# Fitting an antibody to a bacterial SET domain protein

The surface this antibody covers on its target, a bacterial SET domain-containing protein, consists mostly of loops, with a little helix and strand, and carries both acidic and basic side chains. All structures and binding effects described here come from computation rather than experiment.

Target sequence: MFSCKRLNIIDTSNCMSKTNEFSFVLKVSAHGIGVFATEDIESGSFLRLFGSDELFEKSEGDTKRNKKDVPEIFWSNCIDMGDYLICPRDFGNIPVGWYVNHSKAPNAEHGQFNWYASRDISAGEEILIDYNTFNEPETSKEDFYHV

Starting antibody Fv: VH: EVKLHQSGAELVNPGASVKISCKAPGYISRYQEIEWVKQRPGHGLEWIGEIYLKTGVTNYNEKFKDKATFTADTSSNTAYMQLSSLTSDDSAVYYCAKDTYRYWGQGTTVTVSS VL: DIELTQSPSSMYASLGERVTITCKASQDIKQAVNWFQQKPGKSPKTLIYHNHKLKDGVPSRFSGSGSGQDYSLIISSLEFEDMGIYYCLQLENLPETFGGGTKLELK

Here is the predicted structure of the unmutated complex.
């Protein structure tokens, strides 16, 4: 069992509690099908929702597609970017992360090809992300003060 | 730049209704909501409710369920809030907001005359 | 309904000071907290969402912290343009509710 968070480790990224292929399970939720933690997950932990190779192979774990190239029944399995869809690379082999549901009060967040617990997640809790963060538009500091 | 555009100021009589628009630019996904917020001087900010623009799903603050009605026009990406049976307590600035409040409209002032 | 109590209701601070504004919830809101700044006659502007995410374009001197029922907005070094009223909002439960506001003025 890891206890690196209790030892003041200089590089905590190597000591973070890790999730694995057994950390998540699909269940019926209020949102349809959802992803649920099977164990307690520490805040900041990497969420292994897309297989063991997601970090380096992000571009191979998803793909851009024109909407006209994807039958509408599959659009709910994609991230809608407006002009295009970000989809599973193969709709016959969909990692569980594609079933993570939306919430304005999430417990997970993404950053640079990876998803992380944004707070402690208890075993049995549904994994939720704010889908609106996928399309965050470009802004600048000047716009904040130049109304 | 993402900006919400609201309809202009309204001066109305007691007992009348008013309909405020909030136009969102670009594409709106089924999970993007328009929030409606009331601000009276000295009363802070109050959540009126929300509408999911593509699906038409609504959630109302119980305090406003008999006052406000939300509708949407998906072809123009515009949400509407109708306020009915206006009284002086309804005089306020009304805001819309989008994407977990990360974007706000400019506000619409409603003034209910004596 | 979840009540949010902001403290202080108003305050004075000097340029360069560290400012802390608190927001206490009547129950656990699981870090589902946004922070806004509002200047007279203007719409609110979002500073922080999901408790710790800085909205793009917001100066890095702003940060959010806290968990459970206790949350804070921190301005690490106050600047002249930071005058205004600050609000917290909880998104954990419907109805969504705002704090009463904190008016920040320069000494």

Antibody residues are marked HC (heavy chain) or LC (light chain), and unmarked residues belong to the target. Numbering runs sequentially along each chain. The parent is the best design so far.

## LC Asp56His

LC Asp56, in CDR-L2, lies near the similarly charged Glu136. What does histidine do there?

Predicted binding is about the same, so the parent stays. The histidine only grazes Glu136 and Pro137, suggesting that the repulsion costs little.

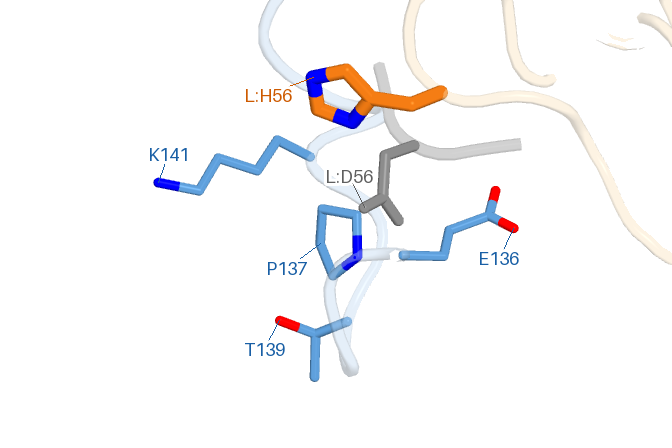
LC Asp56His near Glu136 and Pro137, with the old side chain gray, the new one orange and target residues blue. These views use one predicted model apiece and draw its polar contacts as dashes; the text goes by what most predictions agree on, which may be fewer bonds.

## LC Asp56Ser

What if the same aspartate near Glu136 becomes serine?

This candidate is predicted to bind much like the parent and is not kept. Serine hydrogen-bonds to the Thr139 backbone, apparently for little net gain.

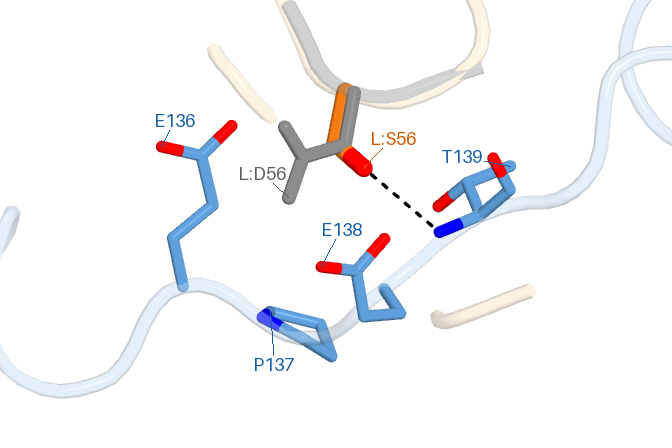
LC Asp56Ser beside Glu136 through Thr139.

## HC Asp99Gly

In CDR-H3, HC Asp99 rests against Asn132. What happens when glycine removes its side chain?

The candidate is predicted to bind better and becomes the parent. Glycine hardly reaches Asn132, but HC Glu33 gains a hydrogen bond to His102, HC Thr100 settles against Lys104, and LC Asp56 no longer sits close to Glu136. Shedding bulk and charge may let the neighboring residues fit more closely.

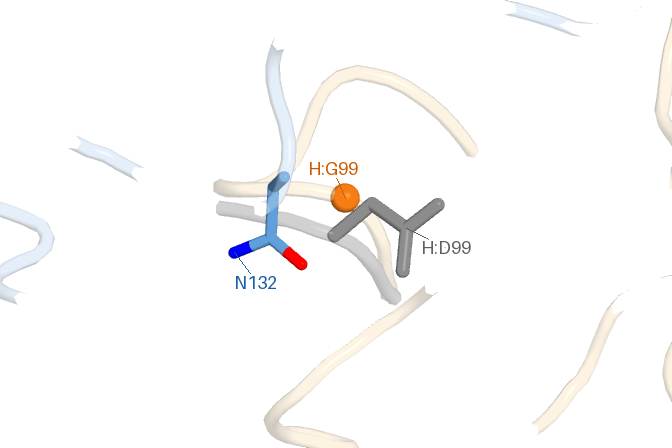
HC Asp99Gly next to Asn132.

## HC Ile28Ser, HC Arg30Asn, LC Asp56Ala and LC Glu92Ile

In CDR-H1, HC Ile28 has no lasting target contact, while HC Arg30 brushes Asp80 and Tyr131. LC Asp56 now lacks a steady partner, and LC Glu92 in CDR-L3 skims Ala105. How do these four replacements fare together?

Better binding is predicted, and all four pass into the new parent. HC Asn30 hydrogen-bonds to the backbones of Asp80 and Phe134 and lies against Phe134, while neighboring HC Ser29 gains a hydrogen bond to Asp80. LC Ala56 nestles against Thr139 and Ser140. Contacts at the other two positions are unchanged. The asparagine and alanine are plausible contributors, but neither is tested alone.

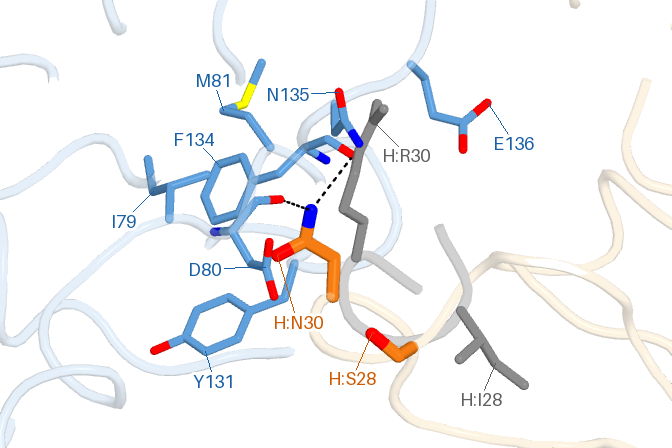
HC Arg30Asn and HC Ile28Ser with Asp80, Tyr131 and Phe134.

## HC Arg102Thr

HC Arg102, in CDR-H3, hydrogen-bonds to the Asn132 backbone, leans on Thr133 and forms a salt bridge with Glu136. How does threonine compare?

It is predicted to bind worse, so arginine stays. Threonine makes no stable target contact, and the antibody shifts position. A short, neutral side chain probably cannot span this gap.

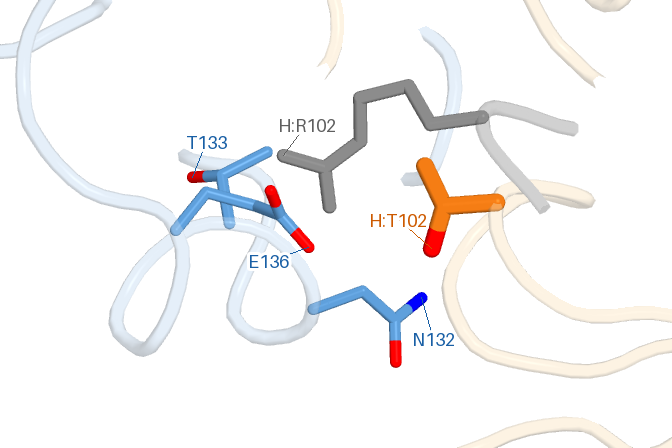
HC Arg102Thr with Asn132, Thr133 and Glu136.

## HC Tyr31Ile, HC Thr100Glu, HC Tyr103Glu and LC Ala32Leu

HC Tyr31 in CDR-H1 grazes Asn132, and LC Ala32 in CDR-L1 sits against Ala105. In CDR-H3, HC Thr100 touches Lys104 and hydrogen-bonds to Asp130 and Asn132, while HC Tyr103 hydrogen-bonds to Glu136. What follows from replacing them all?

The candidate is predicted to bind far worse and is dropped. No reliable bound arrangement emerges. Glutamates facing Asp130 and Glu136 could be repelled, though no single replacement can be blamed.

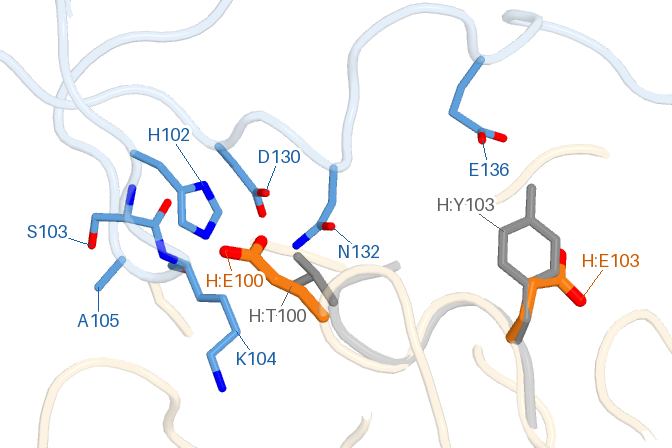
HC Thr100Glu and HC Tyr103Glu, overlaid on the parent's pose, with Lys104, Asp130, Asn132 and Glu136.

## HC Glu33Asp

HC Glu33, in CDR-H1, hydrogen-bonds to His102 and Asn132 and presses against Lys104. What does shortening it by one carbon do?

Predicted binding is worse, and glutamate is retained. Aspartate trades those hydrogen bonds for a salbridge with Lys104. HC Tyr31 gains contact with Tyr131, but HC Ser29 releases Asp80 and HC Asn30 stops resting on Phe134. Reach seems to matter here, beyond charge alone.

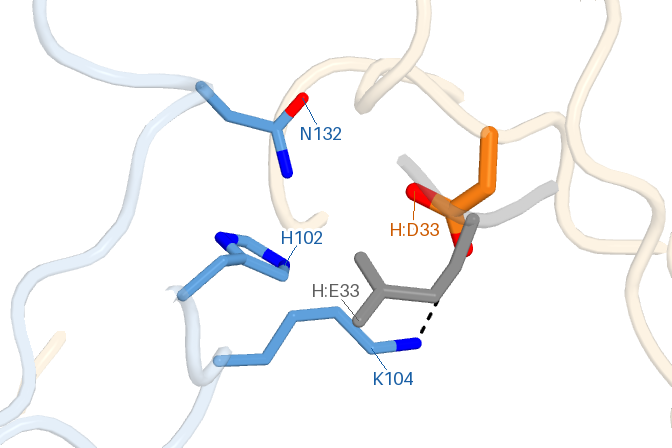
HC Glu33Asp among His102, Lys104 and Asn132.

## HC Glu35Lys

HC Glu35, also in CDR-H1, forms a salt bridge with Lys104. What is the effect of reversing its charge?

Far worse binding is predicted, leaving the parent in place. The antibody cannot be positioned with confidence, most likely because attraction to Lys104 turns into repulsion.

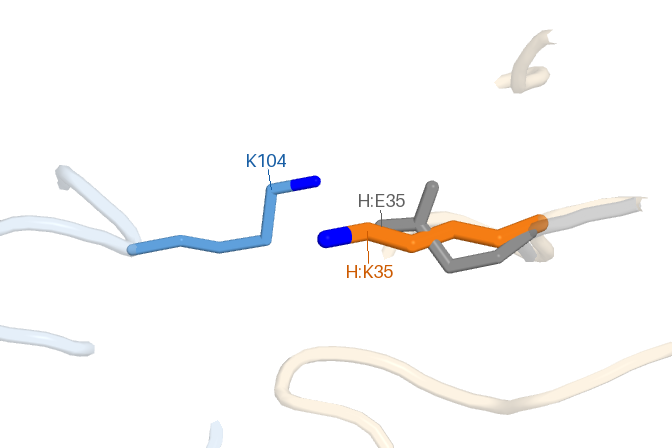
HC Glu35Lys, overlaid on the parent's pose, beside Lys104.

## LC His50Arg

In CDR-L2, LC His50 hydrogen-bonds to Asp130 and the Lys104 backbone and lies against Pro106. How does arginine behave there?

This candidate is predicted to bind far worse and is set aside. Arginine still touches Pro106 and forms a salt bridge with Glu109, but the histidine's hydrogen bonds vanish and the antibody moves. The longer side chain probably overshoots a site that suits a compact ring.

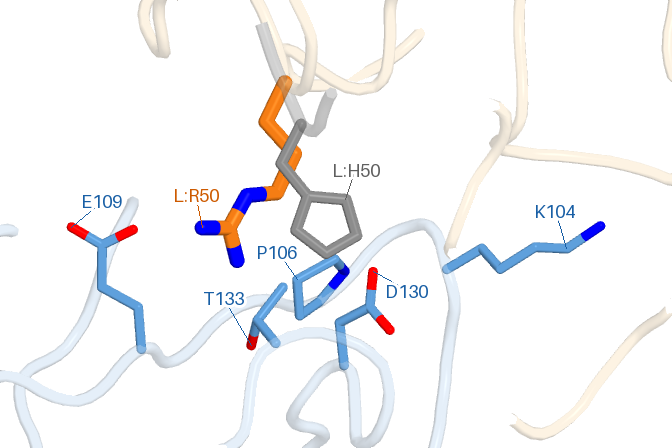
LC His50Arg with Lys104, Pro106, Glu109 and Asp130.

## HC Arg102Val

What if valine takes over from HC Arg102, which engages Asn132, Thr133 and Glu136?

The prediction is worse binding, so the parent stands. Valine scarcely meets Glu136, and HC Tyr103 loses its hydrogen bond to that residue while gaining contact with Pro137. As with threonine, lost length and positive charge are the likely causes.

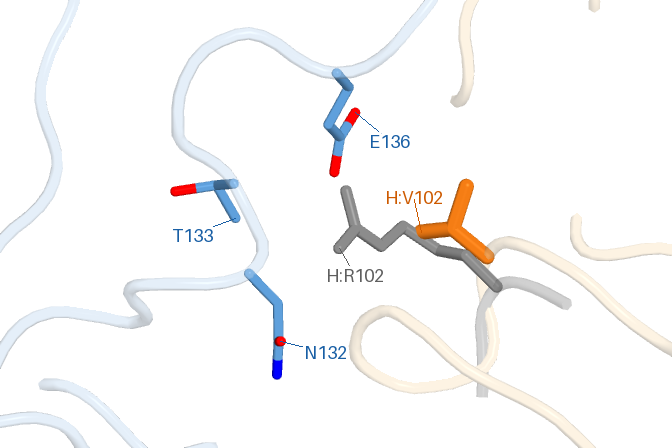
HC Arg102Val with Asn132, Thr133 and Glu136.

## HC Ser29His

HC Ser29, in CDR-H1, touches Asp80 and hydrogen-bonds to it. What changes with histidine?

Predicted binding is essentially unchanged, and serine is kept. Histidine lies against Asp80 and Gly82 without the hydrogen bond, so broader contact may offset the loss.

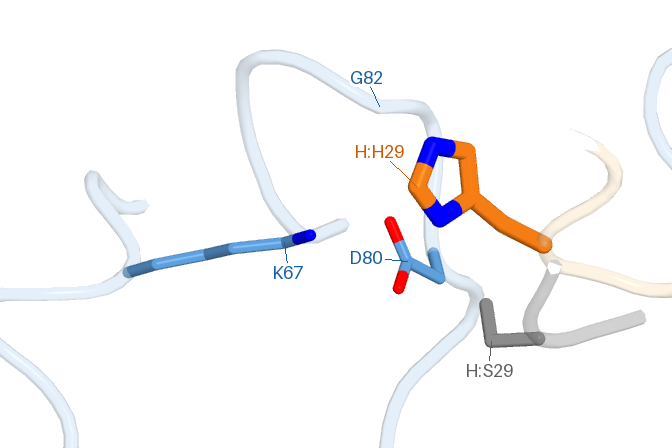
HC Ser29His near Lys67, Asp80 and Gly82.

## HC Ser29Phe, HC Asn30Phe, HC Tyr103Asn and LC Glu96Ile

Hydrogen bonds link HC Ser29 to Asp80, HC Asn30 to the Asp80 and Phe134 backbones, and HC Tyr103 to Glu136. LC Glu96, in CDR-L3, forms a salt bridge with Lys104. How does this set of replacements perform?

It is predicted to bind far worse, and none is carried forward. In a shifted complex, HC Phe29 grazes Asp80 and Asn132, HC Phe30 meets Tyr131, HC Asn103 has no steady partner, and LC Ile96 rests on Lys104. HC Glu33 gains a salt bridge with Lys104, but the combined loss of polar contacts probably outweighs it.

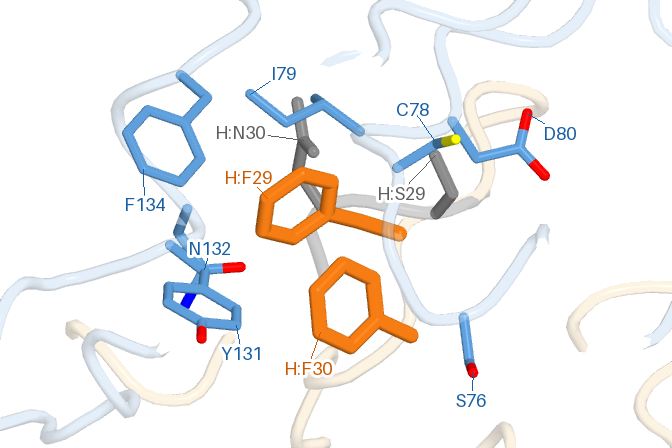
HC Asn30Phe and HC Ser29Phe, with the parent overlaid on the new pose, near Asp80, Tyr131, Asn132 and Phe134.

## HC Ser29His, HC Gln32Tyr, HC Gly99His and LC Ala32Met

HC Gln32, in CDR-H1, contacts His102, Tyr131 and Asn132, hydrogen-bonding to the last through its own backbone. HC Ser29 bonds to Asp80, HC Gly99 skims Asn132, and LC Ala32 meets Ala105. What happens when all four grow?

Binding is predicted to be far worse, with no dependable pose, and the parent remains. Crowding is a plausible cause. HC Ser29His alone is neutral, which points toward the other replacements or the combination.

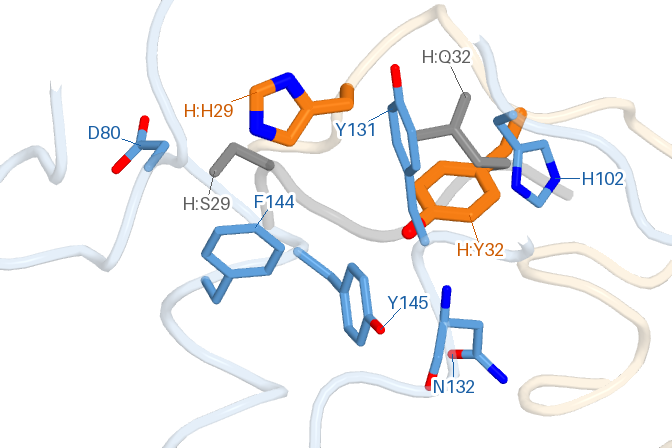
HC Gln32Tyr and HC Ser29His with Asp80, His102, Tyr131 and Asn132.

## HC Glu33Asp, HC Gly99Ser, HC Tyr103Thr and LC Ala32Tyr

HC Glu33 engages His102, Lys104 and Asn132, and HC Gly99 brushes Asn132. HC Tyr103 bonds to Glu136, and LC Ala32 touches Ala105. Where does replacing these lead?

The candidate is predicted to bind far worse and is discarded. Its placement is too uncertain for contacts to explain the result. HC Glu33Asp is unfavorable alone, and the larger drop here suggests that the others add to the cost.

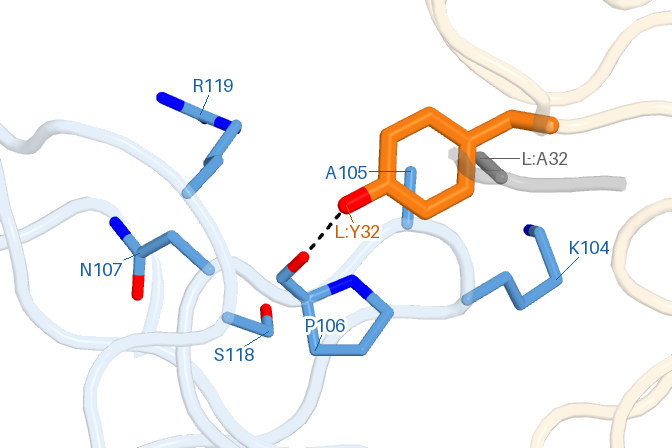
LC Ala32Tyr near Lys104, Ala105, Pro106 and Arg119.

## The resulting design

The best design overall: VH: EVKLHQSGAELVNPGASVKISCKAPGYSSNYQEIEWVKQRPGHGLEWIGEIYLKTGVTNYNEKFKDKATFTADTSSNTAYMQLSSLTSDDSAVYYCAKGTYRYWGQGTTVTVSS VL: DIELTQSPSSMYASLGERVTITCKASQDIKQAVNWFQQKPGKSPKTLIYHNHKLKAGVPSRFSGSGSGQDYSLIISSLEFEDMGIYYCLQLINLPETFGGGTKLELK

It carries HC Ile28Ser, HC Arg30Asn, HC Asp99Gly, LC Asp56Ala and LC Glu92Ile. It is predicted to bind far better than the starting antibody, with moderate confidence in the modelled interface.

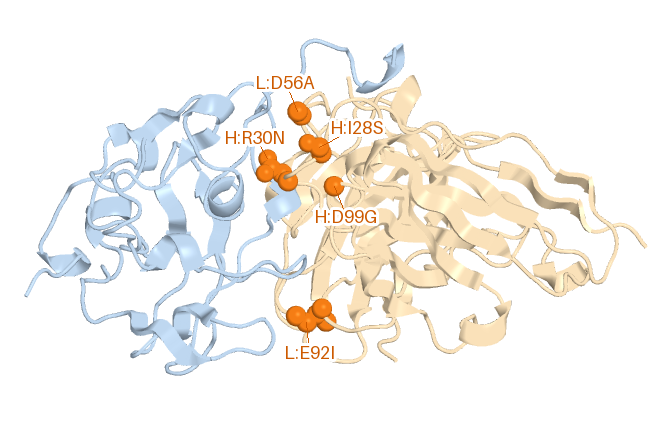
The final complex, with the target pale blue, the antibody pale orange and side chains that differ from the start as orange spheres.

## What does this target want from a binder?

The predictions favor acidic side chains around Lys104, supplied by HC Glu35, HC Glu50 and LC Glu96, with HC Glu33 long enough to reach His102 and Asn132. Asp130 suits compact hydrogen-bonding partners, LC His50 and HC Thr100, while Glu136 suits the long, positive HC Arg102 and the hydroxyl of HC Tyr103.

The favored design also has glycine at HC position 99, small polar residues facing Asp80, and LC framework residues against Phe144 and Tyr145. HC position 29 and LC position 56 tolerate some variety.

The predictions argue against positive charge beside Lys104, shortening HC Glu33 or HC Arg102, and trading fitted hydrogen bonds for a new salt bridge. Acids facing Asp130 or Glu136 and bulk at LC position 32 also look risky, though that evidence comes only from combined replacements.